# Side-chain changes in a minibinder against ribosome-binding factor A

The target was ribosome-binding factor A from an unclassified Helicobacter.

Target sequence (possibly a single domain): MQKNEIIKQKQEAFLQESLSLALASLSDIRINSLTITKVEVSRGKQDVKIYLDKLGIDNEREVLDALKRARNILKEYILNVTGWYAPPKLNFIIDDGLEAQNRLDEIFKQIHKDEKKD

Starting minibinder: NLSPSNMARLISMIEKVAGRIAESEKAIAELGDSDSEEGQLERALLKMDLIHYSFLMKMLDDAINN

Structure prediction before any mutation:
């Protein structure tokens, strides 16, 4: 039971690193500088969720469309690097957790600017 | 072809995986019993890392030969 969770966590950490490199190797500039913050693998290896840092994304629609076009390449990469029997379904999720923190920081800076008023 | 910075990342990943493989081999040798849960875990991790290593080495070879 815990053995399977440890293996899953190690696979998720490896995929975070290896998928980042796979994206970086692509010629498409809309997706070749994306930062992967987390990878989640379903227990049956049927689905892989790839979380992307919002800070590196200017146009979410354009990025998601480009990722959709690259989906089959990424599925084959995952098969080759994991040795899994079948390709998983890929889900791309834009992670705004770091963006939310940065937005709080900008609000703090705005408050400080207002404090300098008469 | 990989950029110089992506080549360095690939080499770093290979070094990390190779280090984990060496550690797993030592742990397996020290345990001596393949039927224990700890031994089963170490063998599963080693098998996974051997697949990772093989793919990363192929990726490096492809990058050098282009």
């Amino acid at each position: 039971m815990q053995k399977n969770e440890i293996i899953k966590q190690k696979q998720e950490a490896f995929l975070q690193e290896s998928l980042s490199l796979a994206l970086a190797s692509l010629s498409d500039i809309r997706i070749n500088s994306l930062t992967i913050t987390k990878v989640e693998v379903s227990r049956g290896k049927q689905d892989v969720k790839i979380y992307l840092d919002k800070l590196g994304i200017d146009n979410e629609r354009e990025v998601l469309d480009a990722l959709k076009r690259a989906r089959n390449i990424l599925k084959e990469y995952i098969l080759n690097v994991t040795g899994w029997y079948a390709p998983p379904k890929l889900n791309f999720i834009i992670d705004d957790g770091l963006e939310a923190q940065n937005r709080l920081d900008e609000i703090f800076k705005q408050i400080h600017k207002d404090e300098k008023k008469d | 072809n990989l950029s110089p910075s992506n080549m360095a990342r690939l080499i770093s990943m290979i070094e990390k995986v190779a280090g984990r493989i060496a550690e797993s081999e030592k742990a397996i040798a020290e345990l001596g019993d393949s039927d224990s849960e700890e031994g089963q875990l170490e063998r599963a991790l080693l098998k996974m890392d051997l697949i990772h290593y093989s793919f990363l080495m192929k990726m490096l070879d492809d990058a050098i030969n282009n």

All structures and binding effects here were predicted from computer-generated interfaces, and none was measured.

## Candidate 1: M13Q+H52L

For the M13Q+H52L variant, predicted binding was far weaker than for the parent sequence, at this point the starting design. M13, on binder helix 1, had lain against target F14, E17, S18 and L21, while H52 on helix 2 also met target F14. The variant could not be placed reliably on the target. Disturbing the cover around F14 may have been costly, but neither change could be blamed individually, and both were dropped.

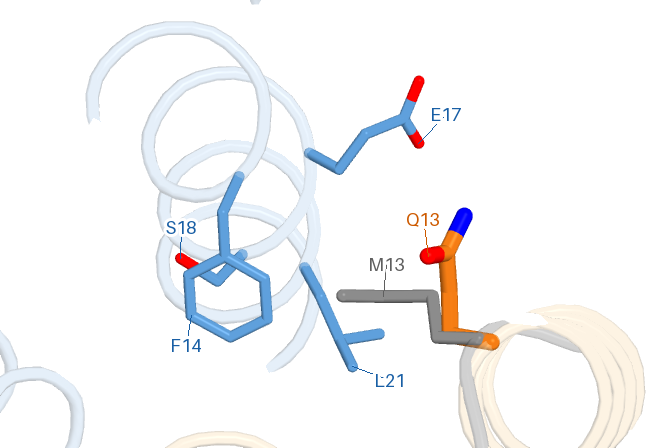
M13Q overlaid on the parent's pose, with the old side chain gray, the new one orange, and target F14, E17, S18 and L21 blue. Throughout, dashed lines are the polar contacts of just the one model drawn; only those that persist from model to model count as bonds in the text.

## Candidate 2: I51R

Modelled binding after I51R was much worse than that of the parent sequence, which stayed in place. The isoleucine on binder helix 2 had rested against target T82. Arginine swapped a compact hydrophobic group for a long, charged one, but without a dependable pose its contacts were unknown.

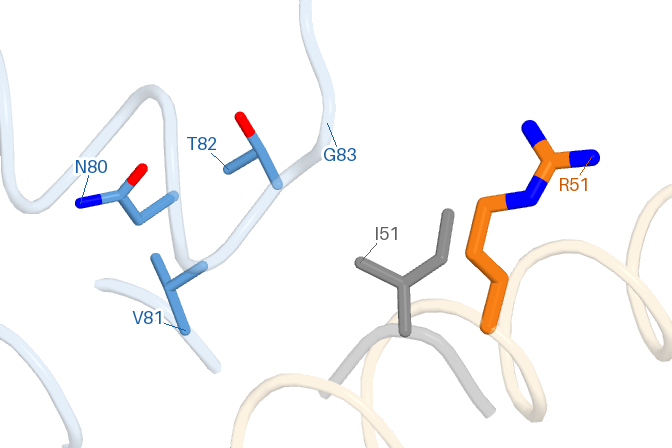
I51R overlaid on the parent's pose, beside target N80, V81, T82 and G83.

## Candidate 3: I51V+F55W

I51V+F55W appeared highly detrimental to predicted binding and was discarded. In the parent sequence, binder I51 met target T82, and binder F55, a helical turn along, met target Y77, N80 and V81. No trustworthy complex emerged. The shorter valine may have lost contact, or the larger tryptophan may have crowded the patch.

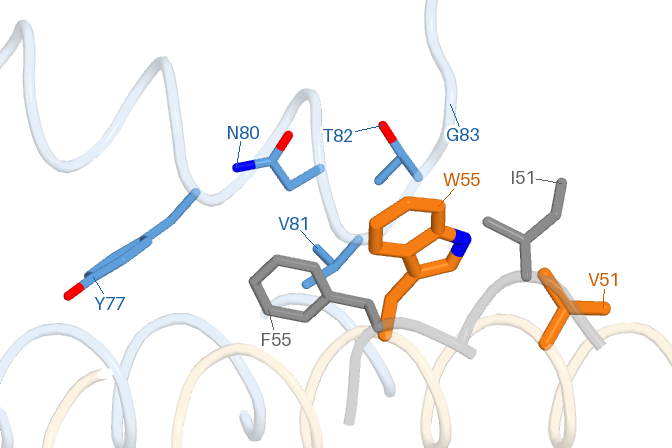
I51V+F55W near target Y77, N80, V81 and T82.

## Candidate 4: H52E

The binder bearing H52E was expected to stick far less well than the parent sequence, so histidine stayed. Its ring had leaned on target F14, whereas the glutamate variant had no convincing placement. A carboxylate is costly to strip of water and was probably a poor partner for an aromatic surface.

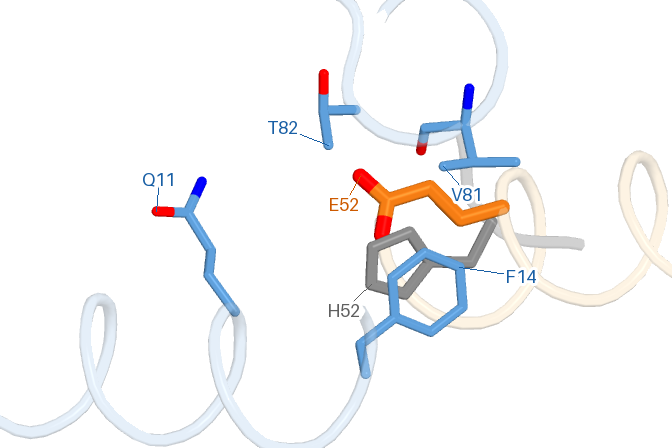
H52E with target Q11, F14, V81 and T82.

## Candidate 5: L41Q

The L41Q variant's computed binding was far weaker than the parent sequence's, and it was set aside. Binder L41, early in helix 2, had nestled against target K3, I6 and I7. The new pose was uncertain, but a polar amide plausibly matched those isoleucines less well than leucine had.

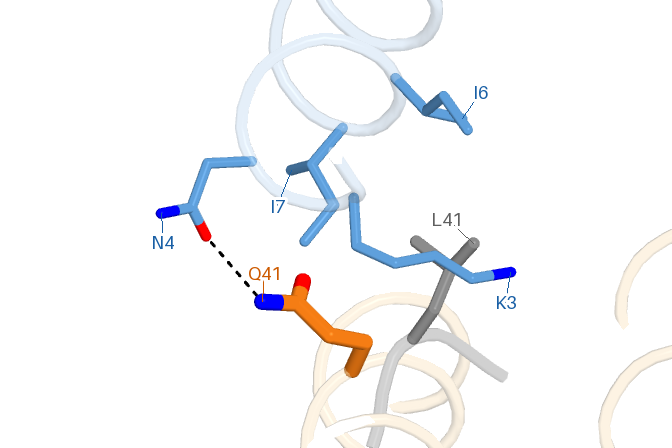
L41Q beside target K3, N4, I6 and I7.

## Candidate 6: M59F

Predicted binding after M59F was much worse than that of the parent sequence, which was retained. Binder M59, late in helix 2, had touched target L21. A rigid ring can be harder to accommodate than flexible methionine, though there was no reliable pose in which to check that.

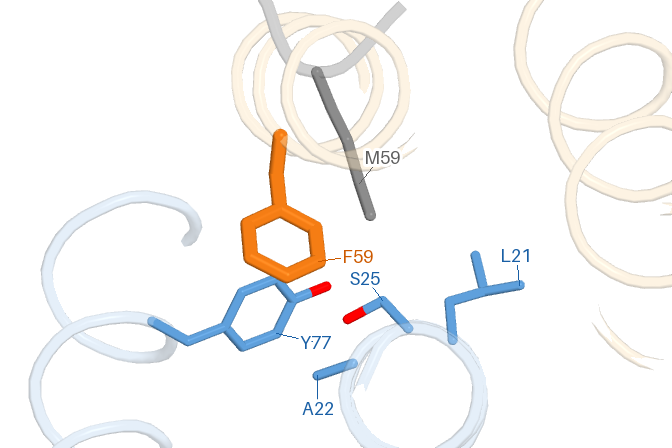
M59F near target L21, A22, S25 and Y77.

## Candidate 7: H52Q

H52Q looked severely detrimental to modelled binding relative to the parent sequence and was not kept. The variant could not be positioned with confidence. Neutral glutamine had now fared badly alongside glutamate, so charge alone was an unlikely explanation. Losing the binder's histidine ring against target F14 fit both results, as well as the pair containing H52L.

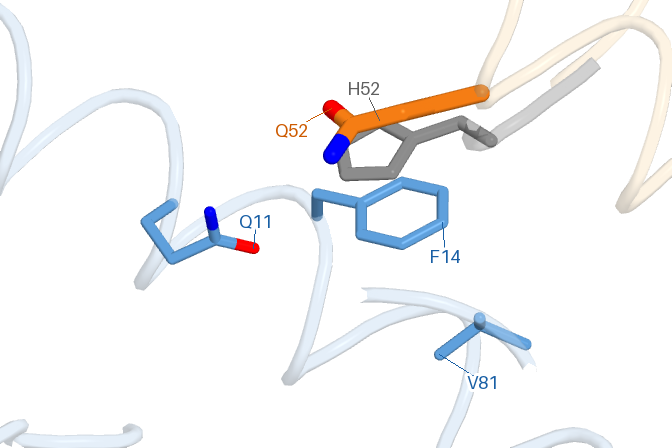
H52Q with target Q11, F14 and V81.

## Candidate 8: F55Y

With F55Y, the binder was predicted to hold the target far more weakly than the parent sequence did, so phenylalanine remained. That ring had sat against target Y77, N80 and V81. Tyrosine added only a hydroxyl, which may have lacked room or a hydrogen-bond partner, but its placement was too uncertain to tell.

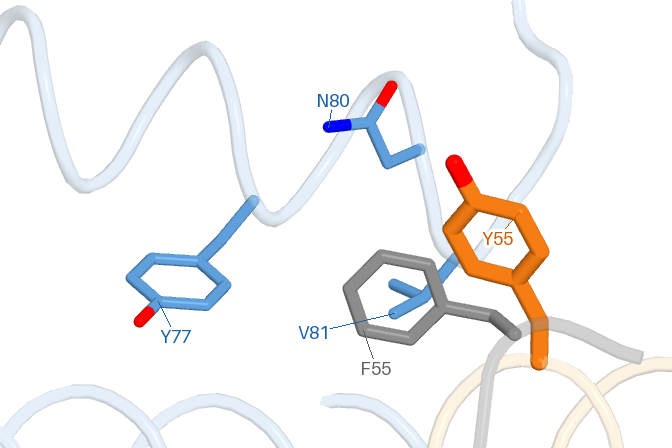
F55Y beside target Y77, N80 and V81.

## Candidate 9: M48Y

For the M48Y variant, computed binding was weaker than for the parent sequence, and the change was dropped. M48, midway along binder helix 2, had lain along target K10 and Q11. No dependable pose was found for tyrosine. Methionine perhaps followed those long side chains more easily than a broad ring could.

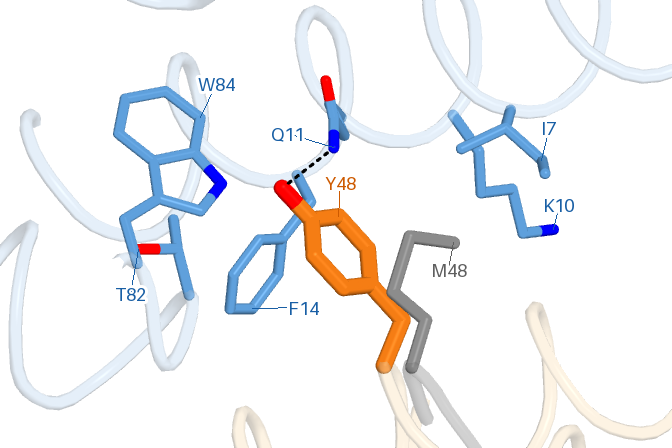
M48Y among target I7, K10, Q11, F14, T82 and W84.

## Candidate 10: N6R

Binding after N6R was predicted to be worse than that of the parent sequence, so asparagine stayed. On binder helix 1, it had touched target L21 and hydrogen-bonded to the backbone of target A24. Arginine may have been too long to reproduce that geometry, although the variant's pose was unresolved.

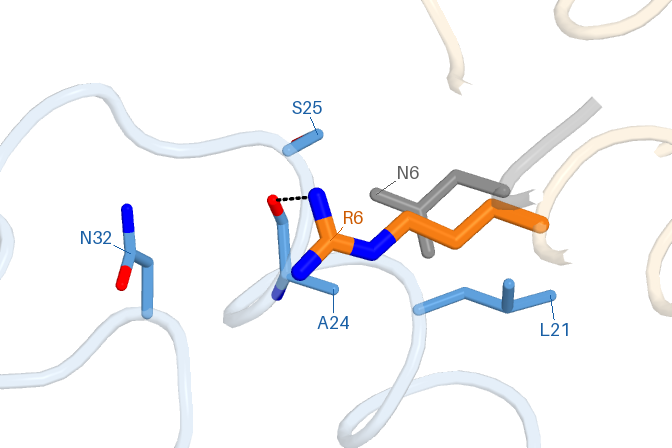
N6R near target L21, A24, S25 and N32.

## Candidate 11: L10F

L10F appeared very damaging to computed binding and was rejected. In the parent sequence, L10 on binder helix 1 met target L21, as did binder N6, R9, M13 and M59. The variant gave no credible complex. Phenylalanine preserved the hydrophobic character, so its bulk or shape in that busy cluster was the likelier problem.

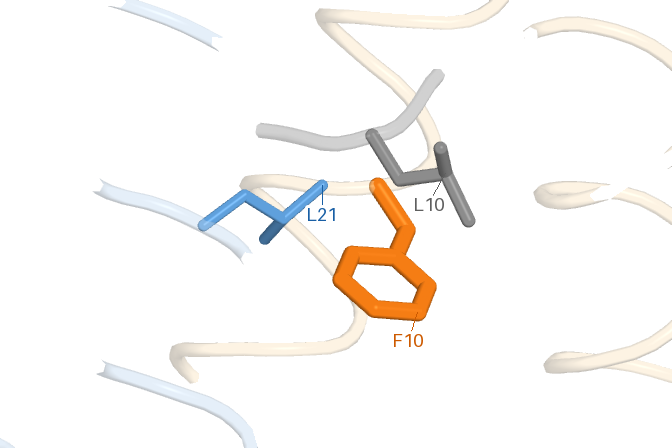
L10F overlaid on the parent's pose, next to target L21.

## Candidate 12: V17Q

The binder bearing V17Q was expected to stick better than the parent sequence, and it became the new parent. At this position on binder helix 1, valine and glutamine both only grazed target F14, so the local contacts did not explain the gain.

Elsewhere, binder D49 formed a salt bridge with target K10, and binder I51 lost its contact with target T82. Glutamine may have acted indirectly, by altering how the helices sat on the target.

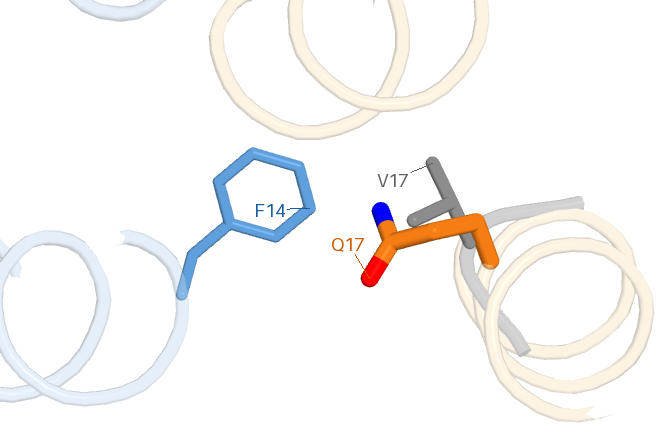
V17Q beside target F14.

## Candidate 13: E37D+L41M

The E37D+L41M variant's predicted binding was on par with that of the parent sequence, and the pair was not adopted. Neither acid at position 37 of binder helix 2 made a lasting target contact. Binder M41 still reached target K3 and I6 but no longer I7, while binder F55 picked up target S18. Methionine's greasy side chain seemed an adequate stand-in for leucine in this combination.

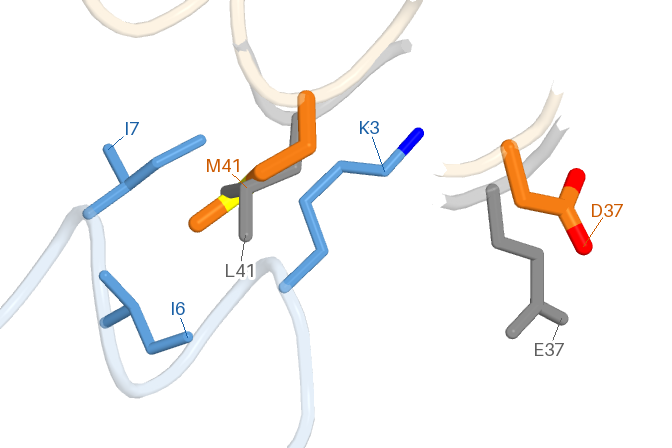
E37D+L41M with target K3, I6 and I7.

## Candidate 14: K16R+I51R

Modelled binding after K16R+I51R was better than that of the parent sequence, and both changes were carried forward with V17Q. On binder helix 1, K16 had only brushed target E17, whereas R16 formed a salt bridge with it. Binder I51 had skimmed target N80 and V81, whereas R51 hydrogen-bonded to their backbones and lay against target V81, T82 and G83.

A target helix ends there, and the free carbonyls at a helix's C-terminal end suit arginine's hydrogen-bond donors. I51R alone had fared badly in the starting design, so its value apparently depended on V17Q, K16R or both. This candidate could not divide the credit between the arginines.

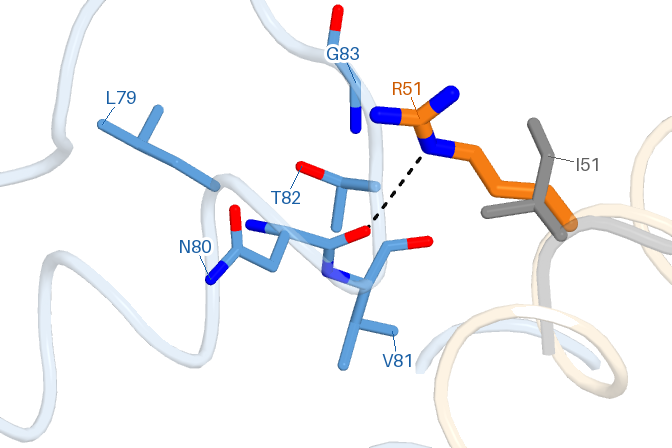
I51R beside target L79, N80, V81, T82 and G83.

## Candidate 15: M59F

M59F appeared beneficial to predicted binding and joined the parent sequence. Methionine had reached only target L21, while phenylalanine kept that contact and extended to target A22 and Y77. Binder R9 lost its contact with target L21.

The ring plausibly covered more of this hydrophobic patch between two target helices. The same change had been very harmful in the starting design, which suggested that the intervening changes had settled the binder into a pose able to use it.

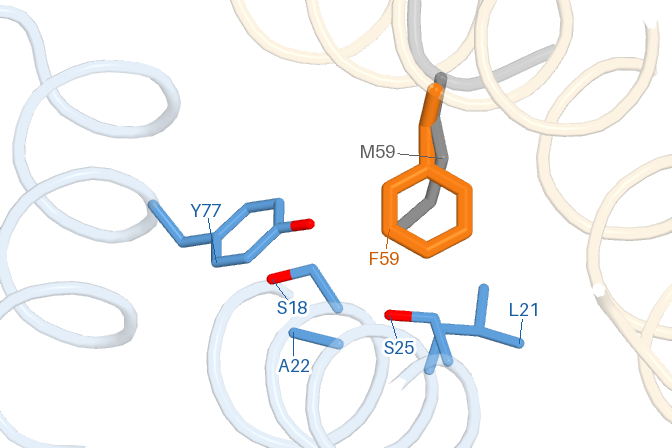
M59F among target S18, L21, A22, S25 and Y77.

## Candidate 16: E37D

The binder carrying E37D was predicted to stick about as well as the parent sequence, which was left unchanged. Both acids made only glancing contact with target K3, so shortening this peripheral side chain while keeping its charge probably altered little. Binder M13 lost contact with target F14 at no evident cost.

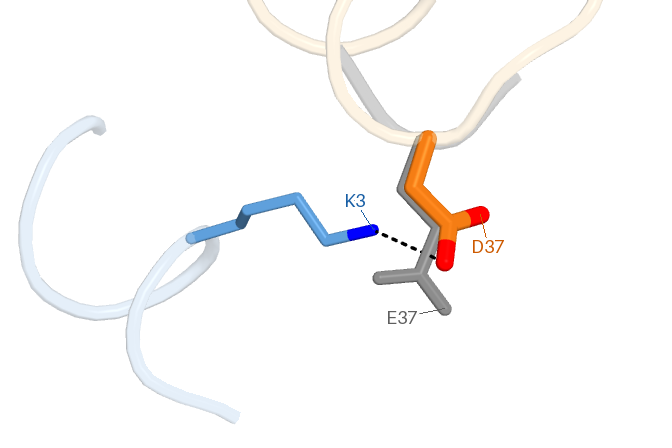
E37D near target K3.

## Candidate 17: R51I

For the R51I variant, computed binding was far weaker than for the parent sequence, so arginine stayed. Binder R51 had hydrogen-bonded to the backbone of target N80 and rested on target V81, T82 and G83. Isoleucine made no persistent contact.

Binder N6 gained contact with target A24, binder L45 met target I6, and binder H52 hydrogen-bonded to target E17, evidently without compensating. Binder L2 and M13 lost target S25 and F14, respectively. This reversal isolated position 51 and supported a major role for arginine in this background.

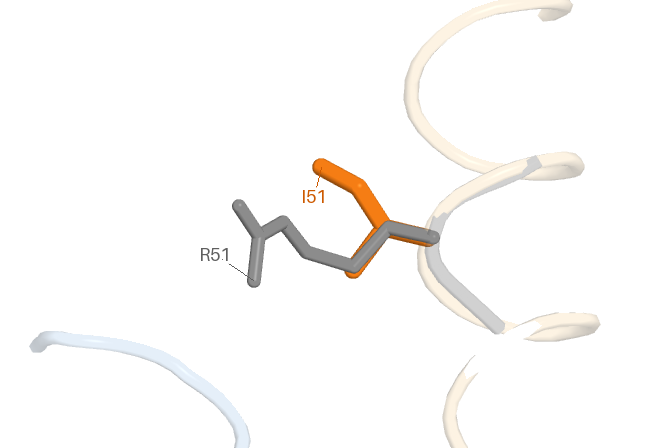
R51I with the parent binder overlaid on the new pose and no target residue close enough to draw.

## Candidate 18: F55S

Predicted binding after F55S was much worse than that of the parent sequence, and the change was dropped. Binder F55 had spanned target F14, S18, Y77, N80 and V81, but serine reached only V81, probably leaving a gap between the target helices. As with R51I, binder M13 lost target F14, and binder R20 no longer sat near the like-charged target K10. Any relief from that repulsion was apparently outweighed.

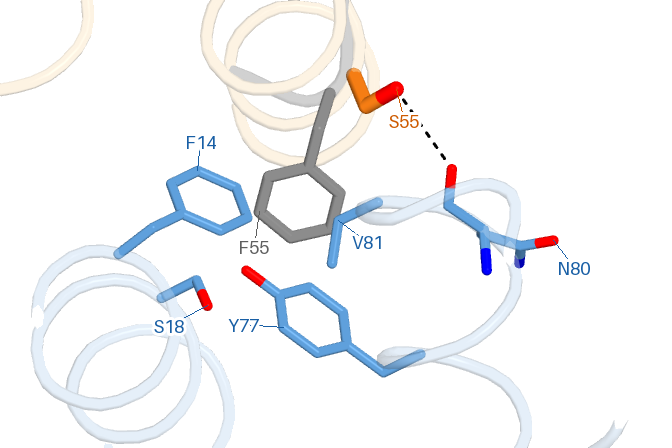
F55S with target F14, S18, Y77, N80 and V81.

## The resulting design

The best design was candidate 15, carrying K16R+V17Q+I51R+M59F. Its predicted binding was far better than the starting design's, and its interface was modelled with confidence.

Final sequence: NLSPSNMARLISMIERQAGRIAESEKAIAELGDSDSEEGQLERALLKMDLRHYSFLMKFLDDAINN

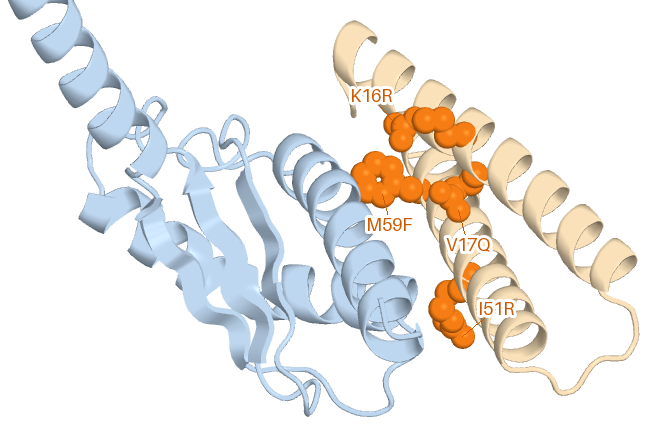
The whole final complex, with the target pale blue, the binder pale orange, and the side chains of K16R+V17Q+I51R+M59F as orange spheres.

## What this target wanted from a binder

The predictions favored a closely fitted, largely hydrophobic center. Binder F55 and F59 bridged the target helices around Y77, binder H52 and L56 covered target F14, and binder L10 and M13 met target L21. Toward target I7, they favored nonpolar, nonaromatic side chains, with leucine or possibly methionine at binder position 41 and methionine at 48.

Around that center, they favored polar groups with specific partners, most clearly binder R51 at the target backbone near N80. Binder R16 and D49 formed salt bridges with target E17 and K10, respectively, though neither was tested alone. Glutamine was preferred to valine at binder position 17, for reasons the contacts left open.

The predictions argued against replacing the binder's H52 ring with glutamate or glutamine, putting serine or tyrosine at 55, or putting glutamine at 41. Bulkier residues at binder positions 6, 10 and 48 were also disfavored. Most of those warnings came from the starting design, however, where I51R and M59F also fared badly, so a rejected change could be worth another try once the surrounding interface has shifted.